Substitutions in a minibinder against a DUF302 domain-containing protein

A helical proline was the most distinctive residue of the site on this DUF302 domain-containing protein. It lay in a short hydrophobic stretch just after two acidic residues, while several arginines and a histidine lined other parts of the site.

Target sequence: MTETSGVVSIASRLGYEETLARLQSEIGRRHLTLFIAIDQQQEAMRAGLTLRPTTLLIFGSPAAGTRVMQASPEAAIDLPLKILVWEDETSQVWVAVNDGAYLEHRHQLADEFLPVLGAARALVQAVLT

Starting minibinder, 63 residues: MSEEEEEELFERLAEKLAEKYEEEFGMRIFALDLDERQAVLFMKKFGFSEEEIELFKRVYFER

Predicted complex (target, then binder):
């Protein structure tokens, strides 16, 4: 964990596509909405460039997100929640999320919101452990 | 109360907590996702009795 950046990276023992599939299944199991999956490798290819496999999942709960934004409107810059899945040069798959405590501190949110802000990390841990 | 009876009641409390949480936050939460302080915070918010809270803590966090 890197405290200075607020990004937590976790190695996946699963392949890239299986990691993505399991994360999306867990989003559904938690009754969260997947708003969009951005395939950044495909976007790089459309621009005539190469990128190793990289997908950004953007997801959340409108109810939870609205309560956070009511408490701190600027927190919307970090919502909905996000999970990044990418493959490094050794073909190791990584999953990265914003740390919930980092977001809580950044936006001076009450501890009540920590489970909402940390949901991405909790979801990833449930899938990868 | 037997250990089996306590575990059954714990599971009902965890489900009730998840239902109350989802009514307010629109997302499913699991006991595994909470530390003890967070669990107590929401159980108090949602009106669980002191007996229910102590059972939840005993079965899940203290064994």
């Amino acid at each position: 964990m890197t405290e200075t950046s607020g990004v937590v990276s976790i190695a996946s023992r699963l392949g890239y596509e299986e990691t993505l599939a399991r994360l999306q299944s867990e989003i559904g199991r938690r009754h969260l909405t997947l708003f969009i999956a951005i395939d950044q490798q495909q976007e790089a290819m459309r621009a005539g460039l190469t990128l190793r496999p990289t997908t950004l999942l953007i997801f959340g709960s409108p109810a939870a997100g609205t309560r956070v934004m009511q408490a701190s409107p600027e927190a919307a810059i970090d919502l909905p929640l996000k999970i990044l899945v990418w493959e490094d040069e050794t073909s190791q798959v990584w999953v990265a999320v914003n740390d919930g405590a980092y977001l809580e501190h950044r936006h001076q949110l009450a501890d009540e919101f920590l489970p909402v802000l940390g949901a991405a990390r909790a979801l990833v841990q449930a899938v990868l452990t | 109360m037997s250990e089996e009876e306590e575990e059954e009641l714990f599971e009902r409390l965890a489900e009730k907590l998840a239902e109350k949480y989802e009514e307010e936050f629109g997302m499913r939460i699991f006991a595994l996702d909470l530390d003890e302080r967070q669990a107590v915070l929401f159980m108090k918010k949602f009106g669980f009795s002191e007996e229910e809270i102590e059972l939840f803590k005993r079965v899940y966090f203290e064994r």

All structures and binding effects described here were predicted computationally, and none was measured in an experiment.

Trial 1 applied E22D+R37K to the starting design. Binder E22, in helix 1, hydrogen-bonded to and rested against target H31, and R37, in helix 2, formed a salt bridge with target D111. The modelled interface was essentially unchanged. The shorter aspartate kept both interactions, while the lysine found no steady partner, suggesting that this bridge was dispensable.

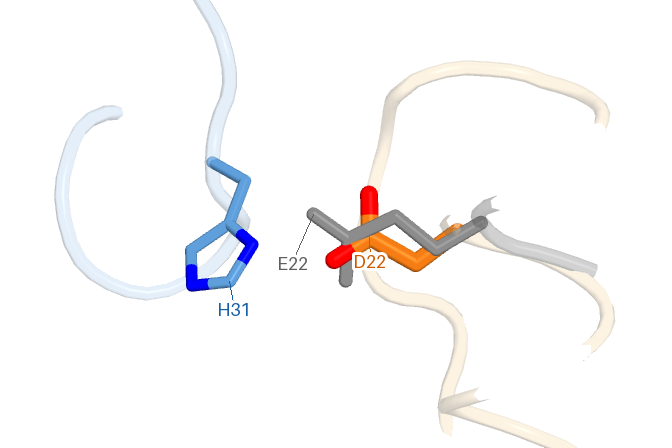
E22D beside target H31, with the old side chain in gray, the new one in orange and the target in blue. Throughout, dashed lines are the polar contacts of just the one model drawn; only those that persist from model to model count as bonds in the text.

Trial 2, E3T+R37K, changed a helix 1 glutamate with no steady target contact, along with the arginine paired with target D111. The modelled interface held level. Neither new residue engaged the target, so losing the bridge again appeared to cost little.

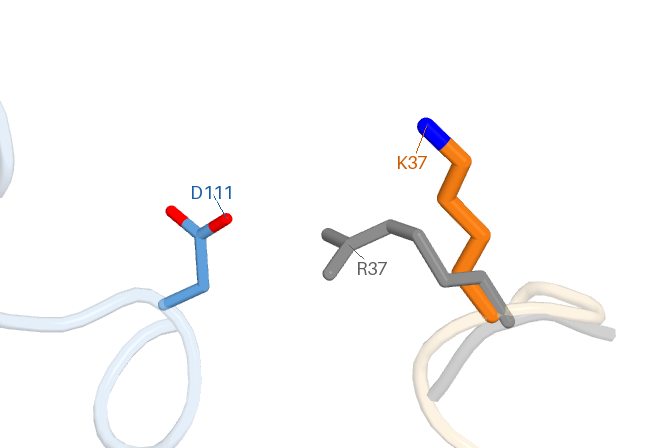
R37K with target D111.

Trial 3 was F25H+D33Q. Binder F25, at the end of helix 1, lay against target A64, R67 and V116 and made backbone hydrogen bonds to S61 and A64. Binder loop residue D33 paired with target R30 and touched A122. The modelled interface deteriorated sharply, and the binder could not be placed reliably. A polar ring in a largely nonpolar niche, the loss of a charge pair, or both could have been responsible.

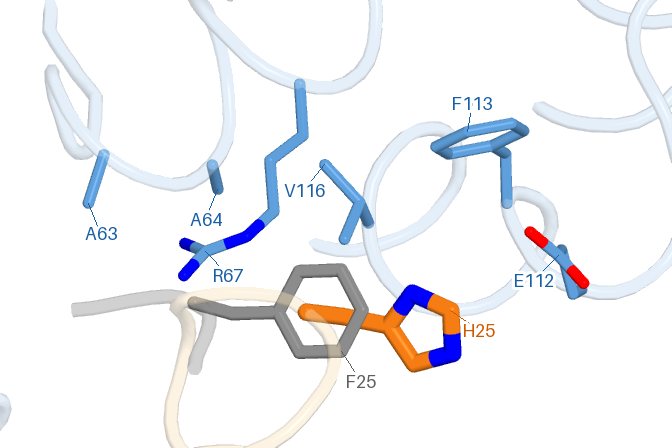
F25H among target A63, A64, R67, E112, F113 and V116.

Trial 4 made the single substitution F25Y, on the ring that met target A64, R67 and V116. There was no appreciable change in the modelled interface. Tyrosine kept the backbone bonds and most of the packing, losing target V116 but hydrogen-bonding to E112, possibly an even trade.

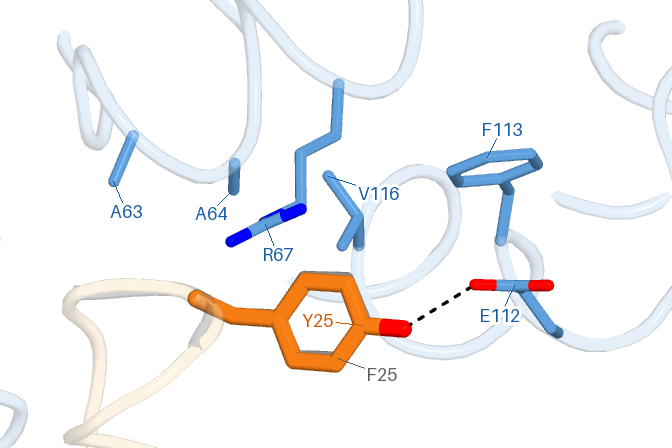
F25Y among target A63, A64, R67, E112, F113 and V116.

Trial 5 tested R37K alone, replacing the partner of target D111. The modelled interface stayed about the same. This time lysine kept the salt bridge, so the outcome was similar with or without it.

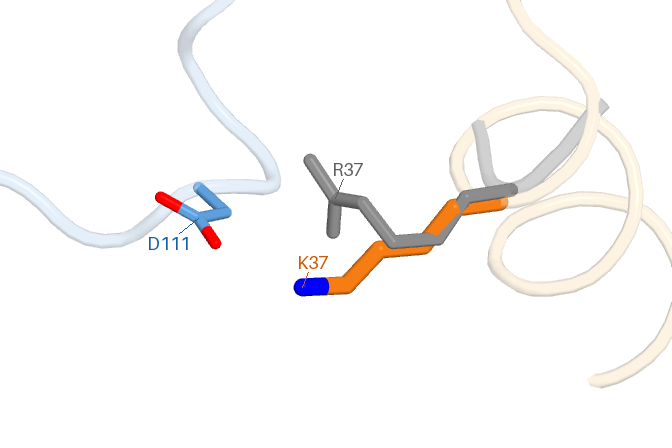
R37K opposite target D111.

Trial 6, E19D+R58K, altered residues in binder helices 1 and 3 that had no steady target contact. It left the modelled interface much as it was. Both replacements preserved charge and gained no partner, and the starting design remained the current lead.

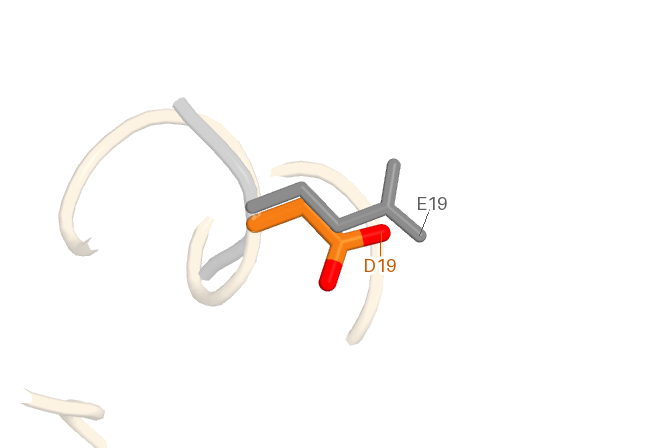
E19D, with no target residue near enough to draw.

Trial 7 combined F25Y+Q38V. Binder F25 occupied the niche by target A64 and R67, while Q38, in helix 2, only grazed target L114 and P115. The modelled interface improved, and this variant became the current lead. Binder V38 and Y21 now sat against target P115, and binder M27 reached target V116. Since F25Y alone had been neutral, the gain probably came from valine, alone or with the tyrosine. Its compact nonpolar side chain plausibly suited the proline ring better than a flexible amide.

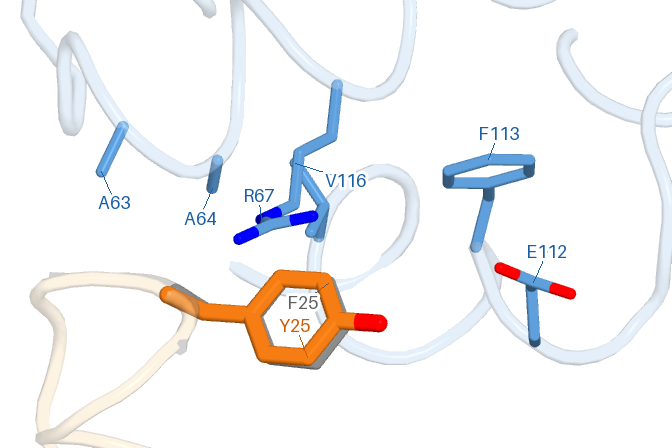
F25Y surrounded by target A63, A64, R67, E112, F113 and V116.

Trial 8 introduced Y25G+R37I, replacing the ring against target A64 and R67 and the arginine bridged to target D111. The modelled interface deteriorated severely, leaving no dependable binding arrangement. Because the bridge had seemed dispensable, losing the ring and putting flexible glycine in a helix was the likelier cause, although isoleucine was not tested separately.

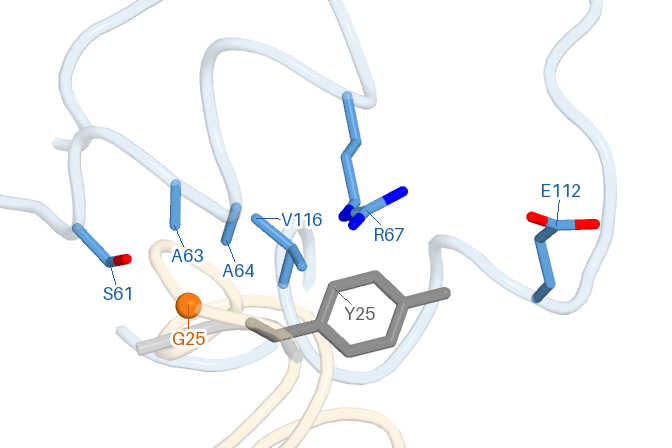
Y25G laid onto the earlier design's pose, with target S61, A63, A64, R67, E112 and V116.

Trial 9, M27V+L34S, changed the loop between binder helices 1 and 2. M27 had touched target L32, S61 and V116, and L34 had leaned on target P115. A large deterioration of the modelled interface followed, and the binder's position became uncertain. Valine may have lacked methionine's reach and serine leucine's hydrophobic surface, but their effects could not be separated.

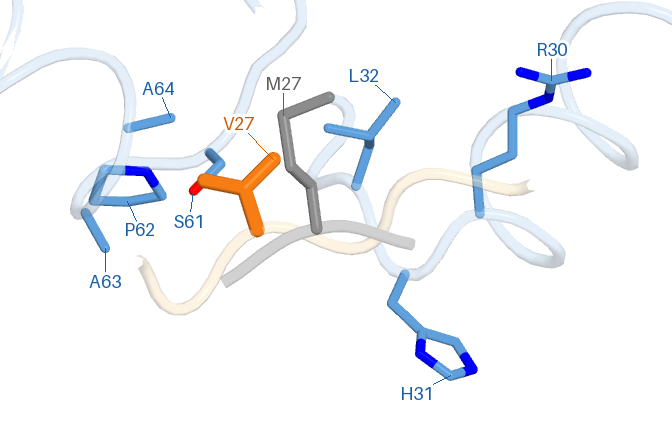
M27V laid onto the earlier design's pose, with target R30, H31, L32, S61, P62, A63 and A64.

In trial 10, Y21F removed the hydroxyl from a helix 1 ring that touched target P115. The modelled interface was little affected. Phenylalanine made the same contact, suggesting that the ring was sufficient.

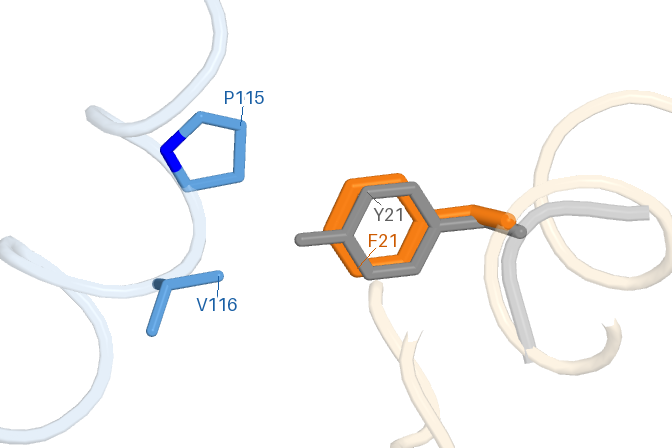
Y21F near target P115 and V116.

Trial 11 was E22D+R28K. Binder E22 engaged target H31, and loop residue R28 lay against target R30, their backbones hydrogen-bonded. The modelled interface neither improved nor deteriorated. Those contacts survived, perhaps because a backbone bond needs no particular side chain. The lysine sat near the like charge of target R29, which binder F30 no longer touched, at no evident cost.

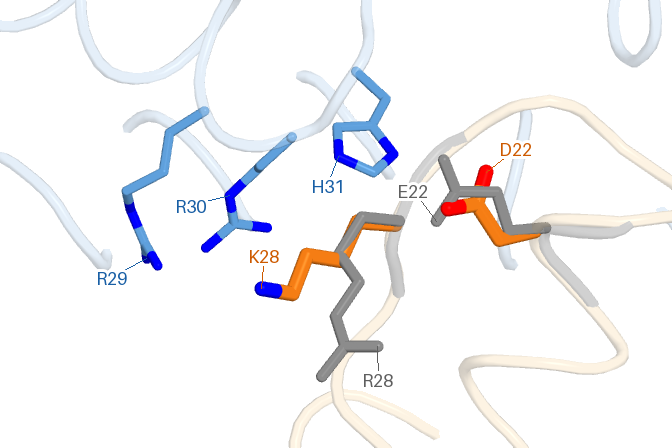
R28K and E22D with target R29, R30 and H31.

Trial 12 paired Y21F+L32D. Binder Y21 rested on target P115, whereas the binder's own L32, in the loop, had no steady target contact. The result was an improved modelled interface, and both substitutions entered the current lead. F21 stayed on the proline, binder Y25 gained target V116, and binder R28 gained target H31. The neutral result for Y21F alone pointed to L32D or the combination. The aspartate made no steady contact, so any effect was presumably indirect, perhaps through loop shape.

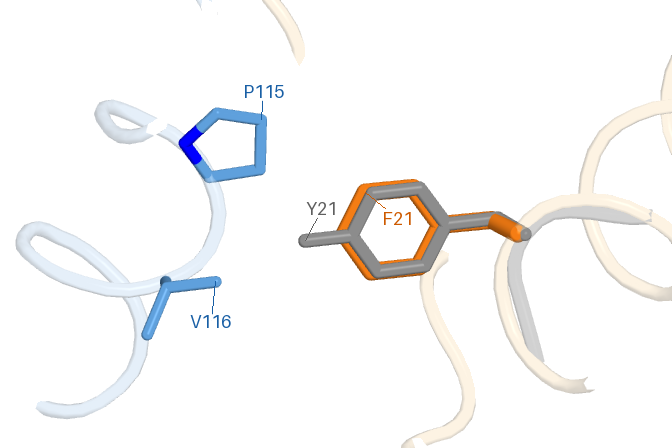
Y21F beside target P115 and V116.

Trial 13 tested E22D+Y25F+F46Y. Binder E22 met target H31, Y25 filled its niche and hydrogen-bonded to target E112, and F46, in helix 2, had no steady partner. The modelled interface came out about even, and nothing was carried forward. D22 kept only its hydrogen bond, and F25 lost the bond to target E112 but touched F113. Either ring seemed adequate there.

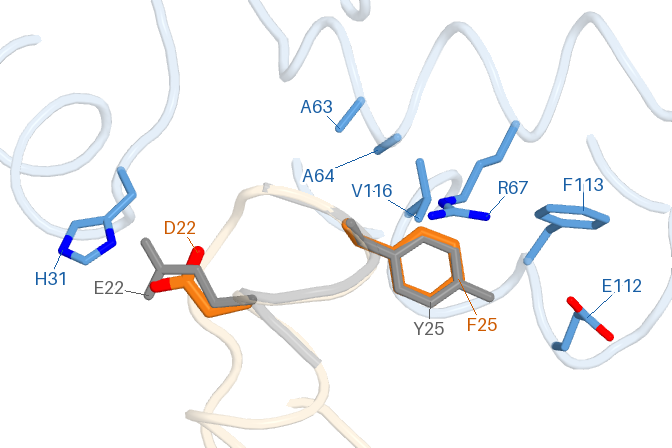
Y25F and E22D with target H31, A63, A64, R67, E112, F113 and V116.

Trial 14 made M1G+F42L+Y60Q. Binder F42, in helix 2, lay against target E112 and P115, while the N-terminal M1 and helix 3 residue Y60 made no steady contact. The modelled interface improved, making this the current lead. L42 only brushed the old partners, G1 and Q60 gained none, and binder Y25 picked up target F113, although binder E24 lost a salt bridge to target R67. A smaller residue at 42 may have let its neighbours settle, but no single substitution could be credited.

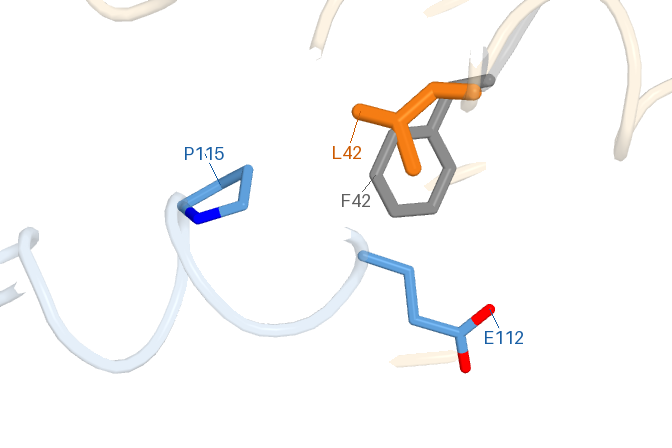
F42L with target E112 and P115.

Trial 15 tried F46Y alone, at a helix 2 position without steady target contact. This improved the modelled interface and was kept in the current lead. Tyrosine made no steady contact either, so the contacts did not explain the gain, or its absence in the trial 13 combination.

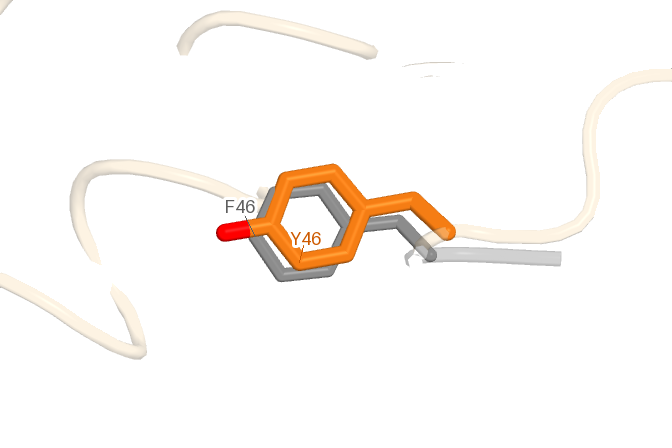
F46Y, with no target residue close enough to show.

Trial 16 applied R37K to this background, where the arginine still paired with target D111. The modelled interface held steady, and the current lead was retained. Lysine preserved the bridge, as its positive charge allowed.

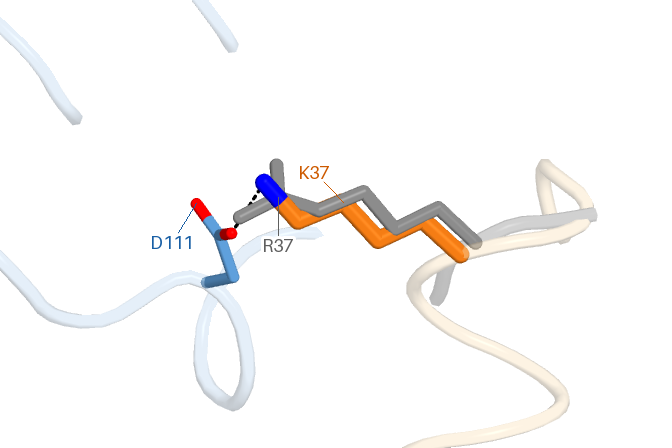
R37K next to target D111.

Trial 17 was E22I+Y25T+V38I. Binder E22 hydrogen-bonded to target H31, Y25 contacted target A64, R67, E112, F113 and V116, and V38 sat against target L114 and P115. The modelled interface deteriorated. I38 kept valine's contacts, but I22 scarcely reached the histidine. T25 retained its backbone bonds yet packed only against target A64, and binder G26 lost its bond to target S61. The emptied niche and lost hydrogen bonds were plausible joint causes.

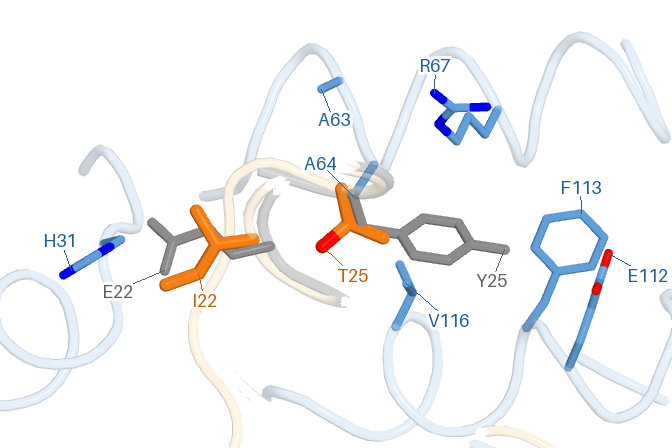
Y25T and E22I with target H31, A63, A64, R67, E112, F113 and V116.

Trial 18 combined E3T+E22D+V38N. Binder E3 had no steady partner, E22 engaged target H31, and V38 touched target L114 and P115. Relative to the current lead, the modelled interface deteriorated. D22 kept its hydrogen bond but not its packing, N38 kept both neighbours, binder I29 gained target P115, and binder M27 lost target V116. E3T and E22D had been tolerated earlier, so a polar amide against a hydrophobic patch was the likeliest cause, though it was not isolated.

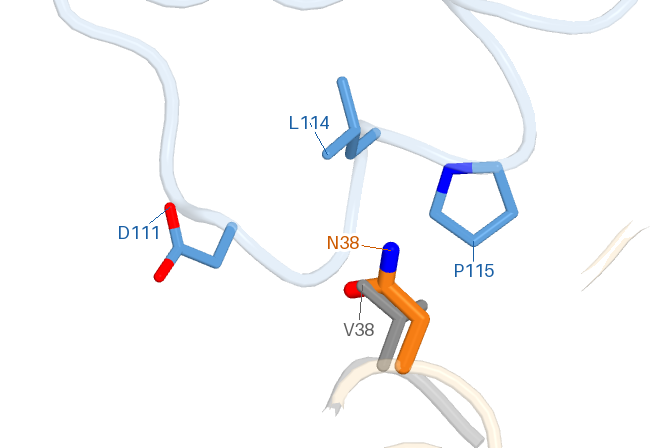
V38N with target D111, L114 and P115.

The best design overall came from trial 15. It carried M1G+Y21F+F25Y+L32D+Q38V+F42L+F46Y+Y60Q, and its confidently modelled interface was greatly improved over the start.

Final sequence: GSEEEEEELFERLAEKLAEKFEEEYGMRIFADDLDERVAVLLMKKYGFSEEEIELFKRVQFER

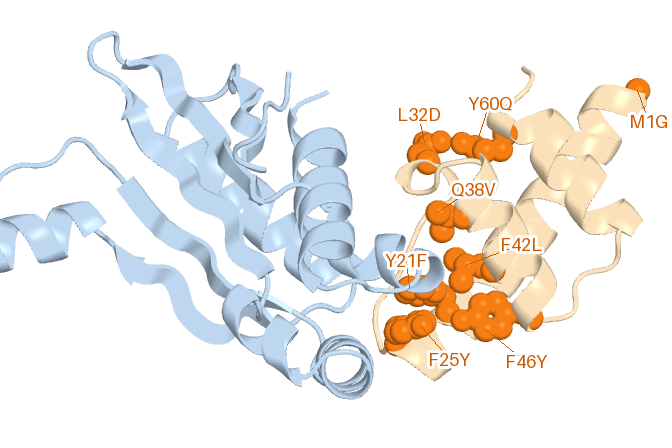
The final complex, with the target pale blue, the binder pale orange and side chains that differ from the start as orange spheres.

Against this target, the predictions favored phenylalanine or tyrosine at binder position 25, filling the niche by target A64, R67, F113 and V116 while the backbone bonded to S61 and A64. They also favored nonpolar cover for target P115, supplied by an aromatic ring at binder position 21, leucine at 34 and valine at 38, with methionine at 27 spanning target L32 and V116.

Around that core, either acid at binder position 22 served target H31, and either arginine or lysine served at 28 and 37. Binder D33 and K45 retained salt bridges to target R30 and E112, though neither was tested alone. Binder D32, L42 and Y46 accompanied gains despite little or no target contact. The predictions disfavored combinations that put a small residue or histidine at binder position 25, shortened 27 while making 34 polar, or placed an amide at 38.